Side-chain substitutions in a minibinder against a phage integrase domain

A surface that mixes aromatic rings with charged and polar groups poses a chemical problem: a binder has to cover the rings while compensating any polar group it takes away from water. The site considered here, on a phage integrase central domain-containing protein from Orientia tsutsugamushi, is such a surface.

The target sequence is MRNRIKERERKANDITFKELCYKYIEEYAKIYTINWQKDAARIYNYGKLLFLKKIREIKRNDIEQIFNDISQDGKYATANQFLVTLSSIFNKAIKWELIDRNPTLRIDINTKCKQEKDV

The starting design, a 72-residue helical minibinder, is MSIEDSVDSLLSEDEDEDDEEALEKVFGKYDPYFSYLKRVIKENPNDEEIQKIAKSALYEYMSRQFRINFKQ

The predicted pose of the binder on its target:
Amino acid sequence: MRNRIKERERKANDITFKELCYKYIEEYAKIYTINWQKDAARIYNYGKLLFLKKIREIKRNDIEQIFNDISQDGKYATANQFLVTLSSIFNKAIKWELIDRNPTLRIDINTKCKQEKDV
Amino acid sequence: MSIEDSVDSLLSEDEDEDDEEALEKVFGKYDPYFSYLKRVIKENPNDEEIQKIAKSALYEYMSRQFRINFKQ
């Protein structure tokens, strides 16, 4: 039963991705960044599939699938920006001690993004 | 970061239509108030009091819409 007690304590601290995004925008982005509105819109438009997931249950593959779907639509800059936004959110979650590692790590960005954005 | 700088950065960017569409989905797709405030800001560029009032109203509107969409 130690796992049940530990799971209760973890569940009390284990928030959904939607809750993490709310905290990120309200407590960090609105204060320290100029473009919090774009972060919020990008999260809402592309991150809704993750909203109800607990952040400790979000794996690299979950994020990589969304990234690849955006990229397959030819939206390489948008896919890279989505990944950058999520990485920033999860780095804040690490700083807030809500997770131990950033699940966006080692997702390769689109090098085609630079060509498409420049053209 | 000032409220006016945040609104100015948002409204002056024309670079990525995907970002503009997403902003409309989250903040403006159900309320002409967003569009009205954007128009007031655009059409009164030299009126400092109108700029301050309208940008503050737009920022507060967007903050409220964000909370509605993300808190629930």

All structures and binding effects here are computed rather than measured, and may be mistaken.

At the start, the binder's first helix lies against target residues 34 to 37, and its second runs past target Ala41, Tyr44 and Asn45. Its fourth sets Phe66 and Phe70 against a largely hydrophobic patch around target Tyr22. Each mutant carries two binder substitutions, so neither alone can be credited or blamed. It is compared with the parent, the best design so far, and its substitutions are carried forward only if it improves on that design.

The first mutant combines Asp5Met and Leu10Gln, and computed binding drops sharply. In the parent's first helix, Asp5 rests against target Ile34 and Leu10 against target Gln37. The mutant cannot be placed reliably on the target, so its contacts are unknown. A polar amide may be a poor replacement for leucine's hydrocarbon surface.

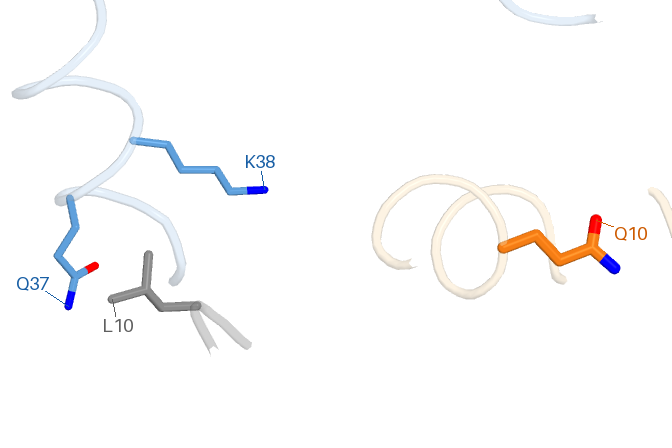
Leu10Gln overlaid on the parent's pose near target Gln37 and Lys38, with the old side chain gray, the new one orange and target residues blue. Here and below, any dashes link polar atoms that lie close in one sampled model; the description keeps to bonds found in a majority of the models.

With Met1Trp and Asp5Tyr, predicted affinity is lower. The terminal methionine lies on target Thr33 and Ile34, whereas tryptophan finds no lasting partner. Tyr5 simply takes over the contact with target Ile34. Although binder Phe70 now also reaches target Lys18, the added aromatic bulk seems to buy nothing at the N-terminus.

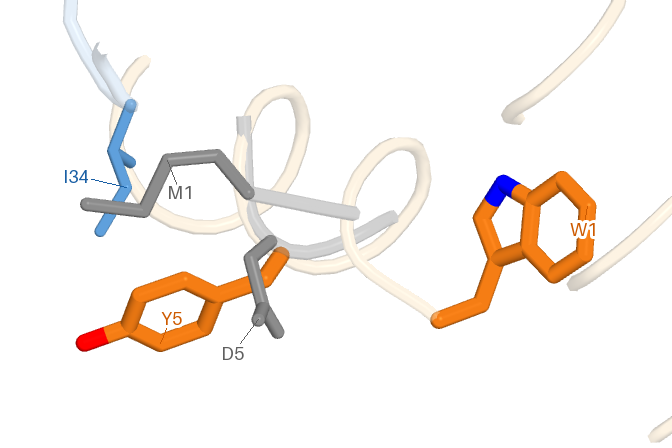
Met1Trp and Asp5Tyr near target Ile34, with the parent overlaid on the mutant's pose.

Asp18Tyr and Lys25Ala, both in the second helix, reduce computed binding. Asp18 forms a salt bridge with target Lys75 and a hydrogen bond with target Thr78, while tyrosine only leans on the threonine. Ala25 gains contact with target Tyr44, but binder Glu13 loses its salt bridge to target Lys38. The lost charge pairs plausibly outweigh the new packing.

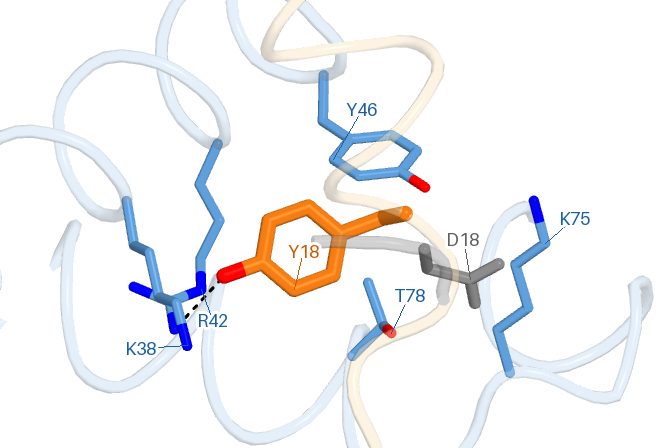
Asp18Tyr among target Lys38, Arg42, Tyr46, Lys75 and Thr78.

For Glu15Thr with Asn69Tyr, computed binding goes up. Glu15, in a loop, has no steady partner, but threonine hydrogen-bonds to target Lys38 and packs against it. In the fourth helix, Asn69 only grazes target Lys18, whereas tyrosine sits against target Tyr44, ring beside ring. Binder Leu10 and Ser63 also gain packing, on target Lys38 and Trp36 respectively. These gains apparently outweigh the loss of binder Glu13's salt bridge and most of binder Phe27's contact. This mutant becomes the parent.

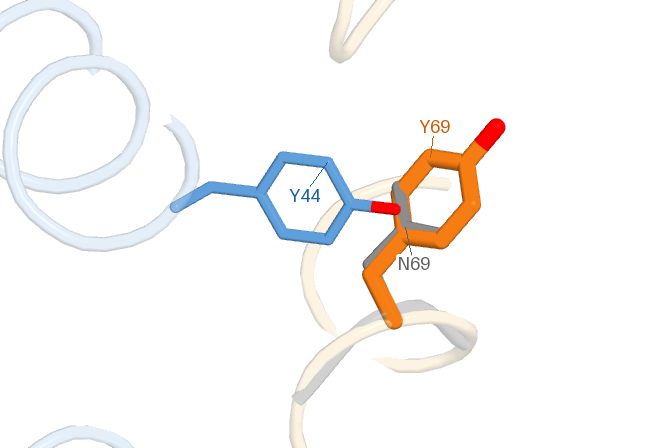
Asn69Tyr beside target Tyr44.

Pairing Tyr59Leu with Phe70Glu makes predicted affinity much lower, and no dependable pose emerges. Both sit in the fourth helix. Tyr59 packs against and hydrogen-bonds to target Trp36, and leucine has no polar group to offer. Phe70 nestles among target Cys21, Tyr22, Ile43, Tyr44 and Phe51, where a carboxylate would probably give up its water with little in return.

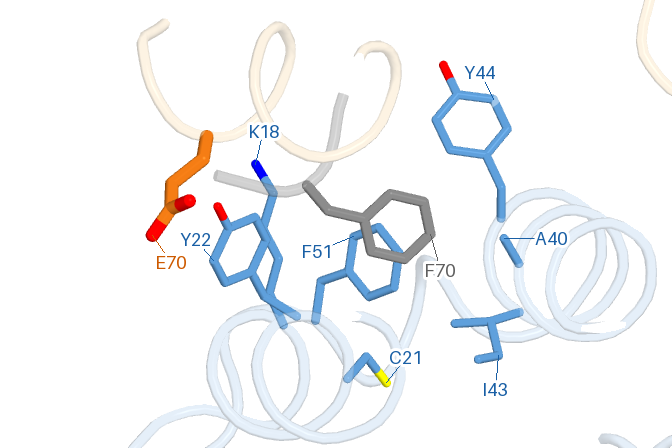
Phe70Glu overlaid on the parent's pose, with target Cys21, Tyr22, Ile43, Tyr44 and Phe51.

Leu10Thr together with Asp16Asn brings a large fall in computed binding, again without a trustworthy pose. Asp16 is a loop residue with no stable target contact, while Leu10 now spans target Gln37 and Lys38. Threonine is shorter, more polar and less suited to a helix, any of which could matter.

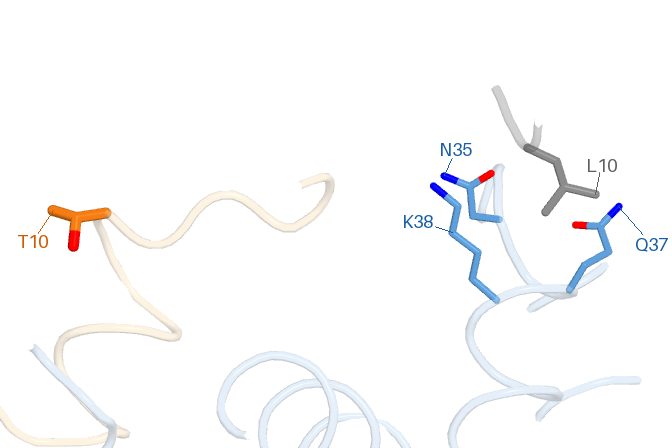
Leu10Thr overlaid on the parent's pose near target Asn35, Gln37 and Lys38.

Predicted affinity declines with Phe27Met and Tyr59Glu. The new side chains look well placed: Met27 packs against target Trp36 and Gln37, where phenylalanine only brushes the glutamine, and Glu59 hydrogen-bonds to both while still resting on the tryptophan. Elsewhere, however, binder Leu10 and Thr15 let go of target Lys38. Local gains may be paid for at another part of the interface.

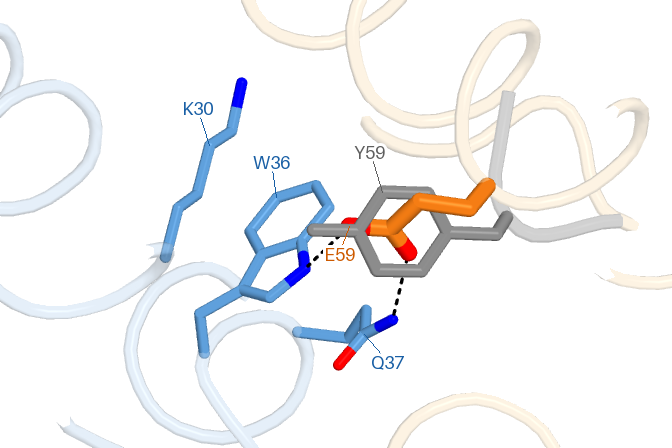
Tyr59Glu with target Lys30, Trp36 and Gln37.

The Ser9Ile and Asp18Pro mutant shows far weaker computed binding, and its position on the target is uncertain. Isoleucine cannot make Ser9's side-chain hydrogen bond to target Asn35. Proline removes the carboxylate that engages target Lys75 and Thr78, and it also constrains the backbone of the second helix.

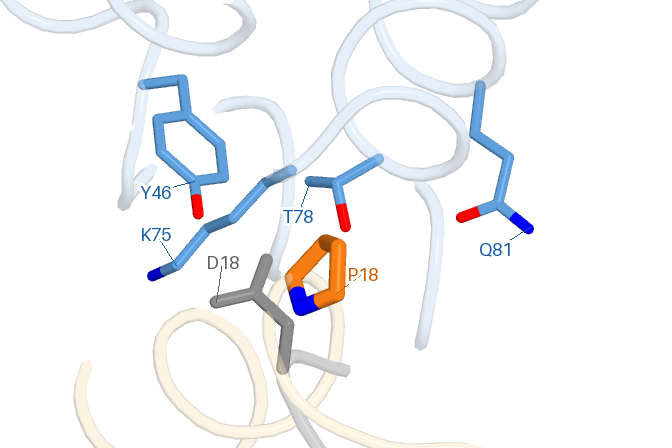
Asp18Pro overlaid on the parent's pose near target Tyr46, Lys75, Thr78 and Gln81.

When Thr15Glu is combined with Asp19Glu, computed binding goes down steeply. Restoring glutamate at position 15 removes the threonine's hydrogen bond and packing with target Lys38. In the second helix, the longer Glu19 pairs with that lysine but gives up Asp19's salt bridge to target Arg42. Binder Asp18 also leaves target Thr78, so the polar network seems to be rearranged at a net cost.

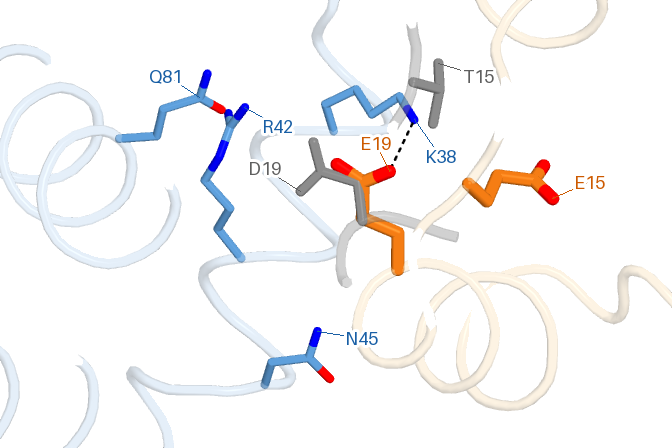
Asp19Glu and Thr15Glu near target Lys38, Arg42, Asn45 and Gln81.

Leu23Met plus Lys71Glu lowers predicted affinity greatly. Leu23, in the second helix, covers target Gln37 and Ala41, but the more flexible methionine holds neither. Near the C-terminus, Lys71 lies along target Tyr22, which glutamate hardly reaches. Binder Thr15 and Asp18 lose their hydrogen bonds to target Lys38 and Thr78, and the contacts gained elsewhere apparently do not compensate.

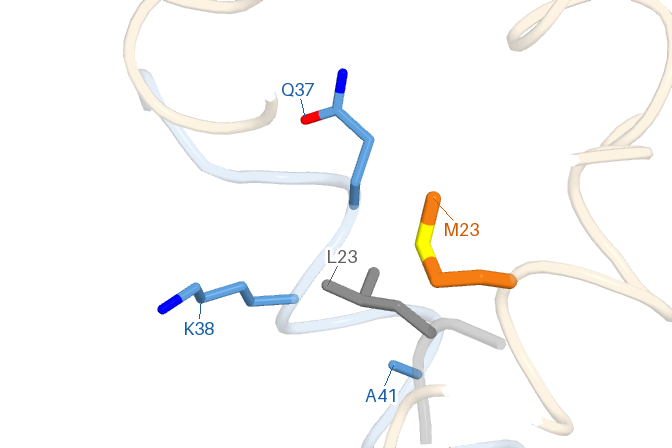
Leu23Met near target Gln37, Lys38 and Ala41.

Computed binding falls a long way with Ser9Arg and Lys71Val. Valine keeps the contact with target Tyr22. Arginine rests on target Ile34 and Asn35 but lacks serine's hydrogen bond to the asparagine, and binder Leu10 and Thr15 lose target Lys38. A long, positive side chain may fit poorly so near that lysine.

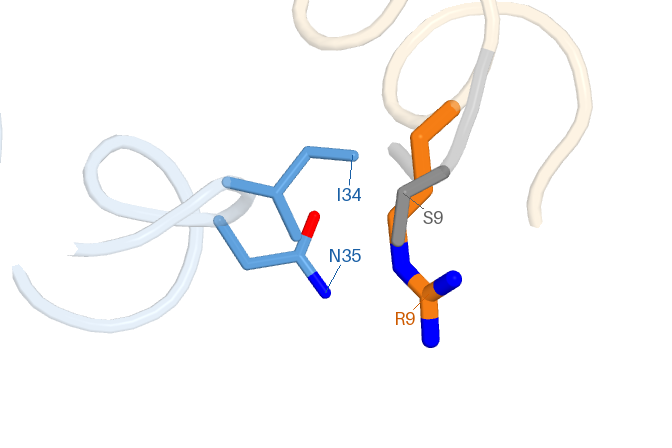
Ser9Arg beside target Ile34 and Asn35.

Asp16Asn returns alongside Arg67Tyr, and predicted affinity is much lower. Asn16 gains a hydrogen bond to target Gln81, and Tyr67, in the fourth helix, packs against target Tyr22 just as arginine does. Binder Ser63 loses contact with target Trp36, while binder Glu13 regains its salt bridge. The contacts do not explain so large a drop.

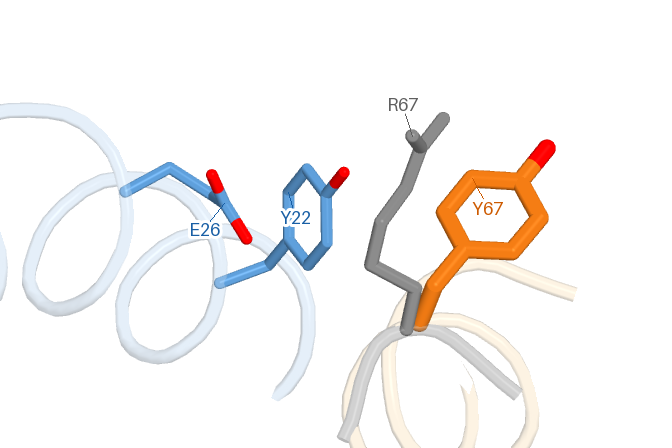
Arg67Tyr with target Tyr22 and Glu26.

Leu10Met with Leu23Lys sends computed binding down. Met10 keeps target Gln37 but not Lys38, and Lys23 abandons the packing on target Gln37 and Ala41. Binder Thr15 again separates from target Lys38. Since neither methionine nor lysine stays engaged at position 23, leucine's compact, branched shape may matter as well as its hydrophobicity.

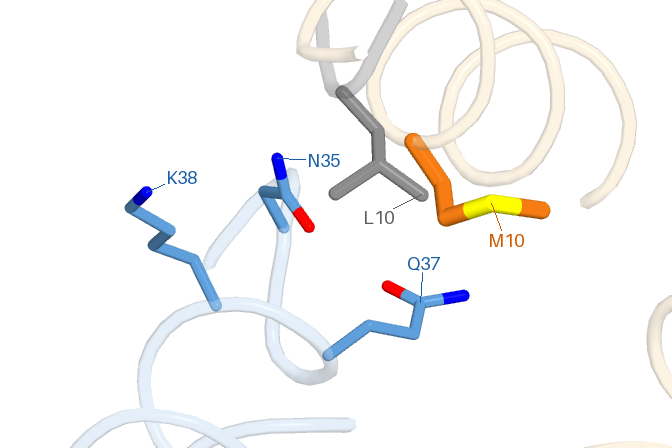
Leu10Met near target Asn35, Gln37 and Lys38.

Introducing Asp18Ser and Phe70Trp causes a large loss of predicted affinity. Ser18 hydrogen-bonds to target Tyr46 and makes a backbone hydrogen bond with target Asn45, but leaves target Lys75 and Thr78. Trp70 keeps most of phenylalanine's neighbors and hydrogen-bonds to the backbone of target Lys18, yet loses target Tyr44. Binder Thr15 also releases target Lys38. The larger ring may shift the binder, or the missing charge may be the problem.

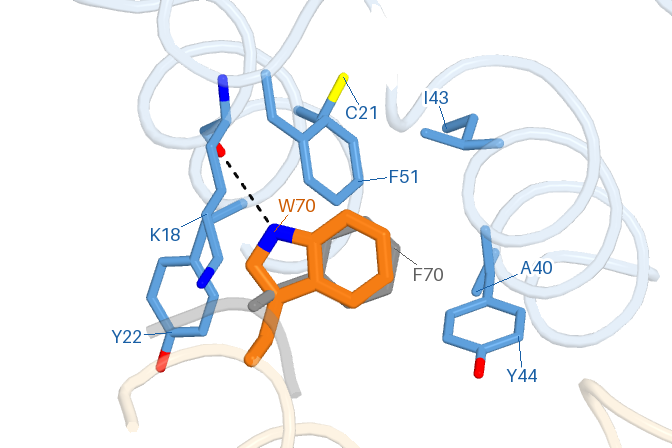
Phe70Trp among target Lys18, Cys21, Tyr22, Ile43, Tyr44 and Phe51.

With Leu10Tyr and Phe66Tyr, computed binding is far weaker, and no reliable complex is predicted. Phe66 is surrounded by target Tyr22, Ile25, Glu26, Trp36 and Ala40, where even an added hydroxyl could lack room or a partner. Tyr10 meanwhile puts a broad ring where leucine fits against target Gln37 and Lys38.

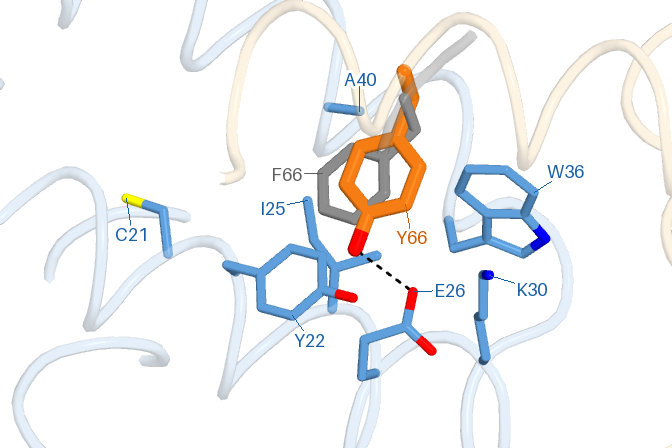
Phe66Tyr overlaid on the parent's pose among target Tyr22, Ile25, Glu26, Trp36 and Ala40.

Asp19Glu reappears with Ala22Gln, and computed binding goes up sharply. Where Asp19 pairs only with target Arg42, Glu19 forms salt bridges to both Arg42 and Lys38. Ala22 touches target Ala41 and Asn45, whereas glutamine extends across Asn45 to Tyr46 and makes a backbone hydrogen bond with the asparagine. Binder Thr15 keeps its hold on target Lys38. Because Glu19 also appears in the much poorer mutant with Thr15Glu, its value seems to depend on its neighbors. This mutant becomes the parent.

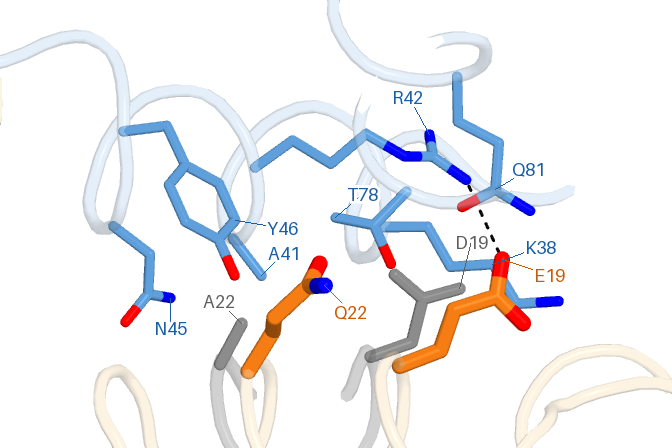
Ala22Gln and Asp19Glu with target Lys38, Ala41, Arg42, Asn45 and Tyr46.

Phe27Lys and Phe66Arg leave predicted affinity far lower, with no convincing pose. Phe27 only skims target Gln37, though it might support the binder's own fold. Arg66 replaces the ring enclosed by target Tyr22, Ile25, Trp36 and Ala40 with a charged group, which is probably costly to bury even with target Glu26 nearby.

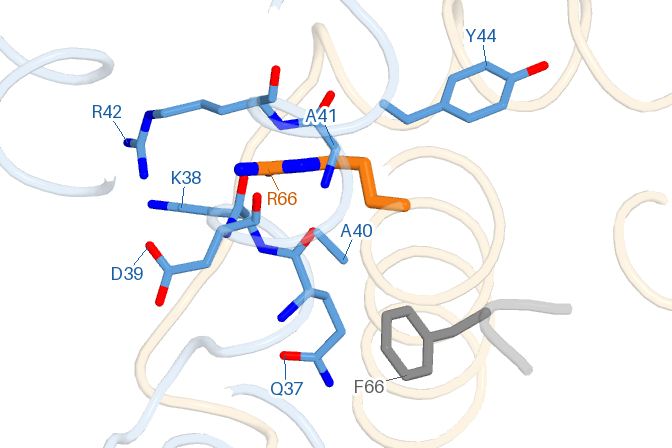
Phe66Arg overlaid on the parent's pose, with target Gln37, Ala40, Ala41 and Tyr44.

The best design overall carries Glu15Thr, Asp19Glu, Ala22Gln and Asn69Tyr. Its predicted affinity is far higher than that of the starting design, and its interface is modelled with confidence.

Its sequence is MSIEDSVDSLLSEDTDEDEEEQLEKVFGKYDPYFSYLKRVIKENPNDEEIQKIAKSALYEYMSRQFRIYFKQ

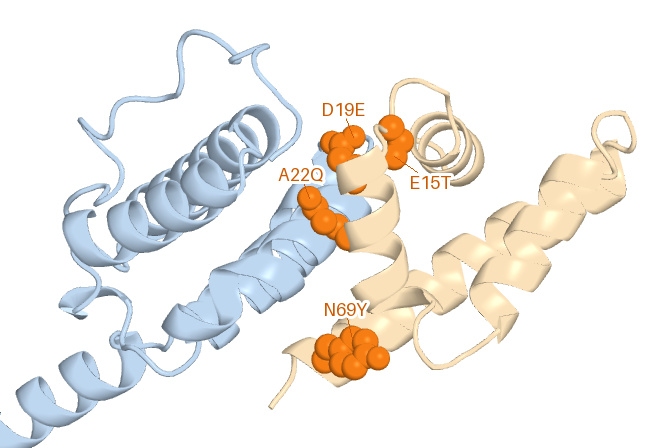
The final complex, with the target pale blue, the binder pale orange and the side chains that differ from the start as orange spheres.

On the hydrophobic side of this site, the predictions favor phenylalanine at binder positions 66 and 70, set into the patch formed by target Tyr22, Ile25, Trp36, Ile43 and Phe51. Tyrosines at binder positions 59 and 69 flank them, against target Trp36 and Tyr44, and leucines at 10 and 23 cover target Gln37, Lys38 and Ala41.

On the polar side, they favor side chains with the right charge and reach. Binder Ser9 meets target Asn35, Thr15 holds target Lys38, and Asp18 sits at target Lys75 and Thr78. Binder Glu19 spans target Lys38 and Arg42, while Gln22 lies over target Asn45 and Tyr46.

With the caution that every substitution is judged as part of a pair, the predictions argue against charge or extra bulk at binder positions 66 and 70, against replacing Leu10, Leu23 or Asp18, and against large side chains at position 9. Above all, they favor new contacts that leave the existing ones intact, especially those around target Lys38.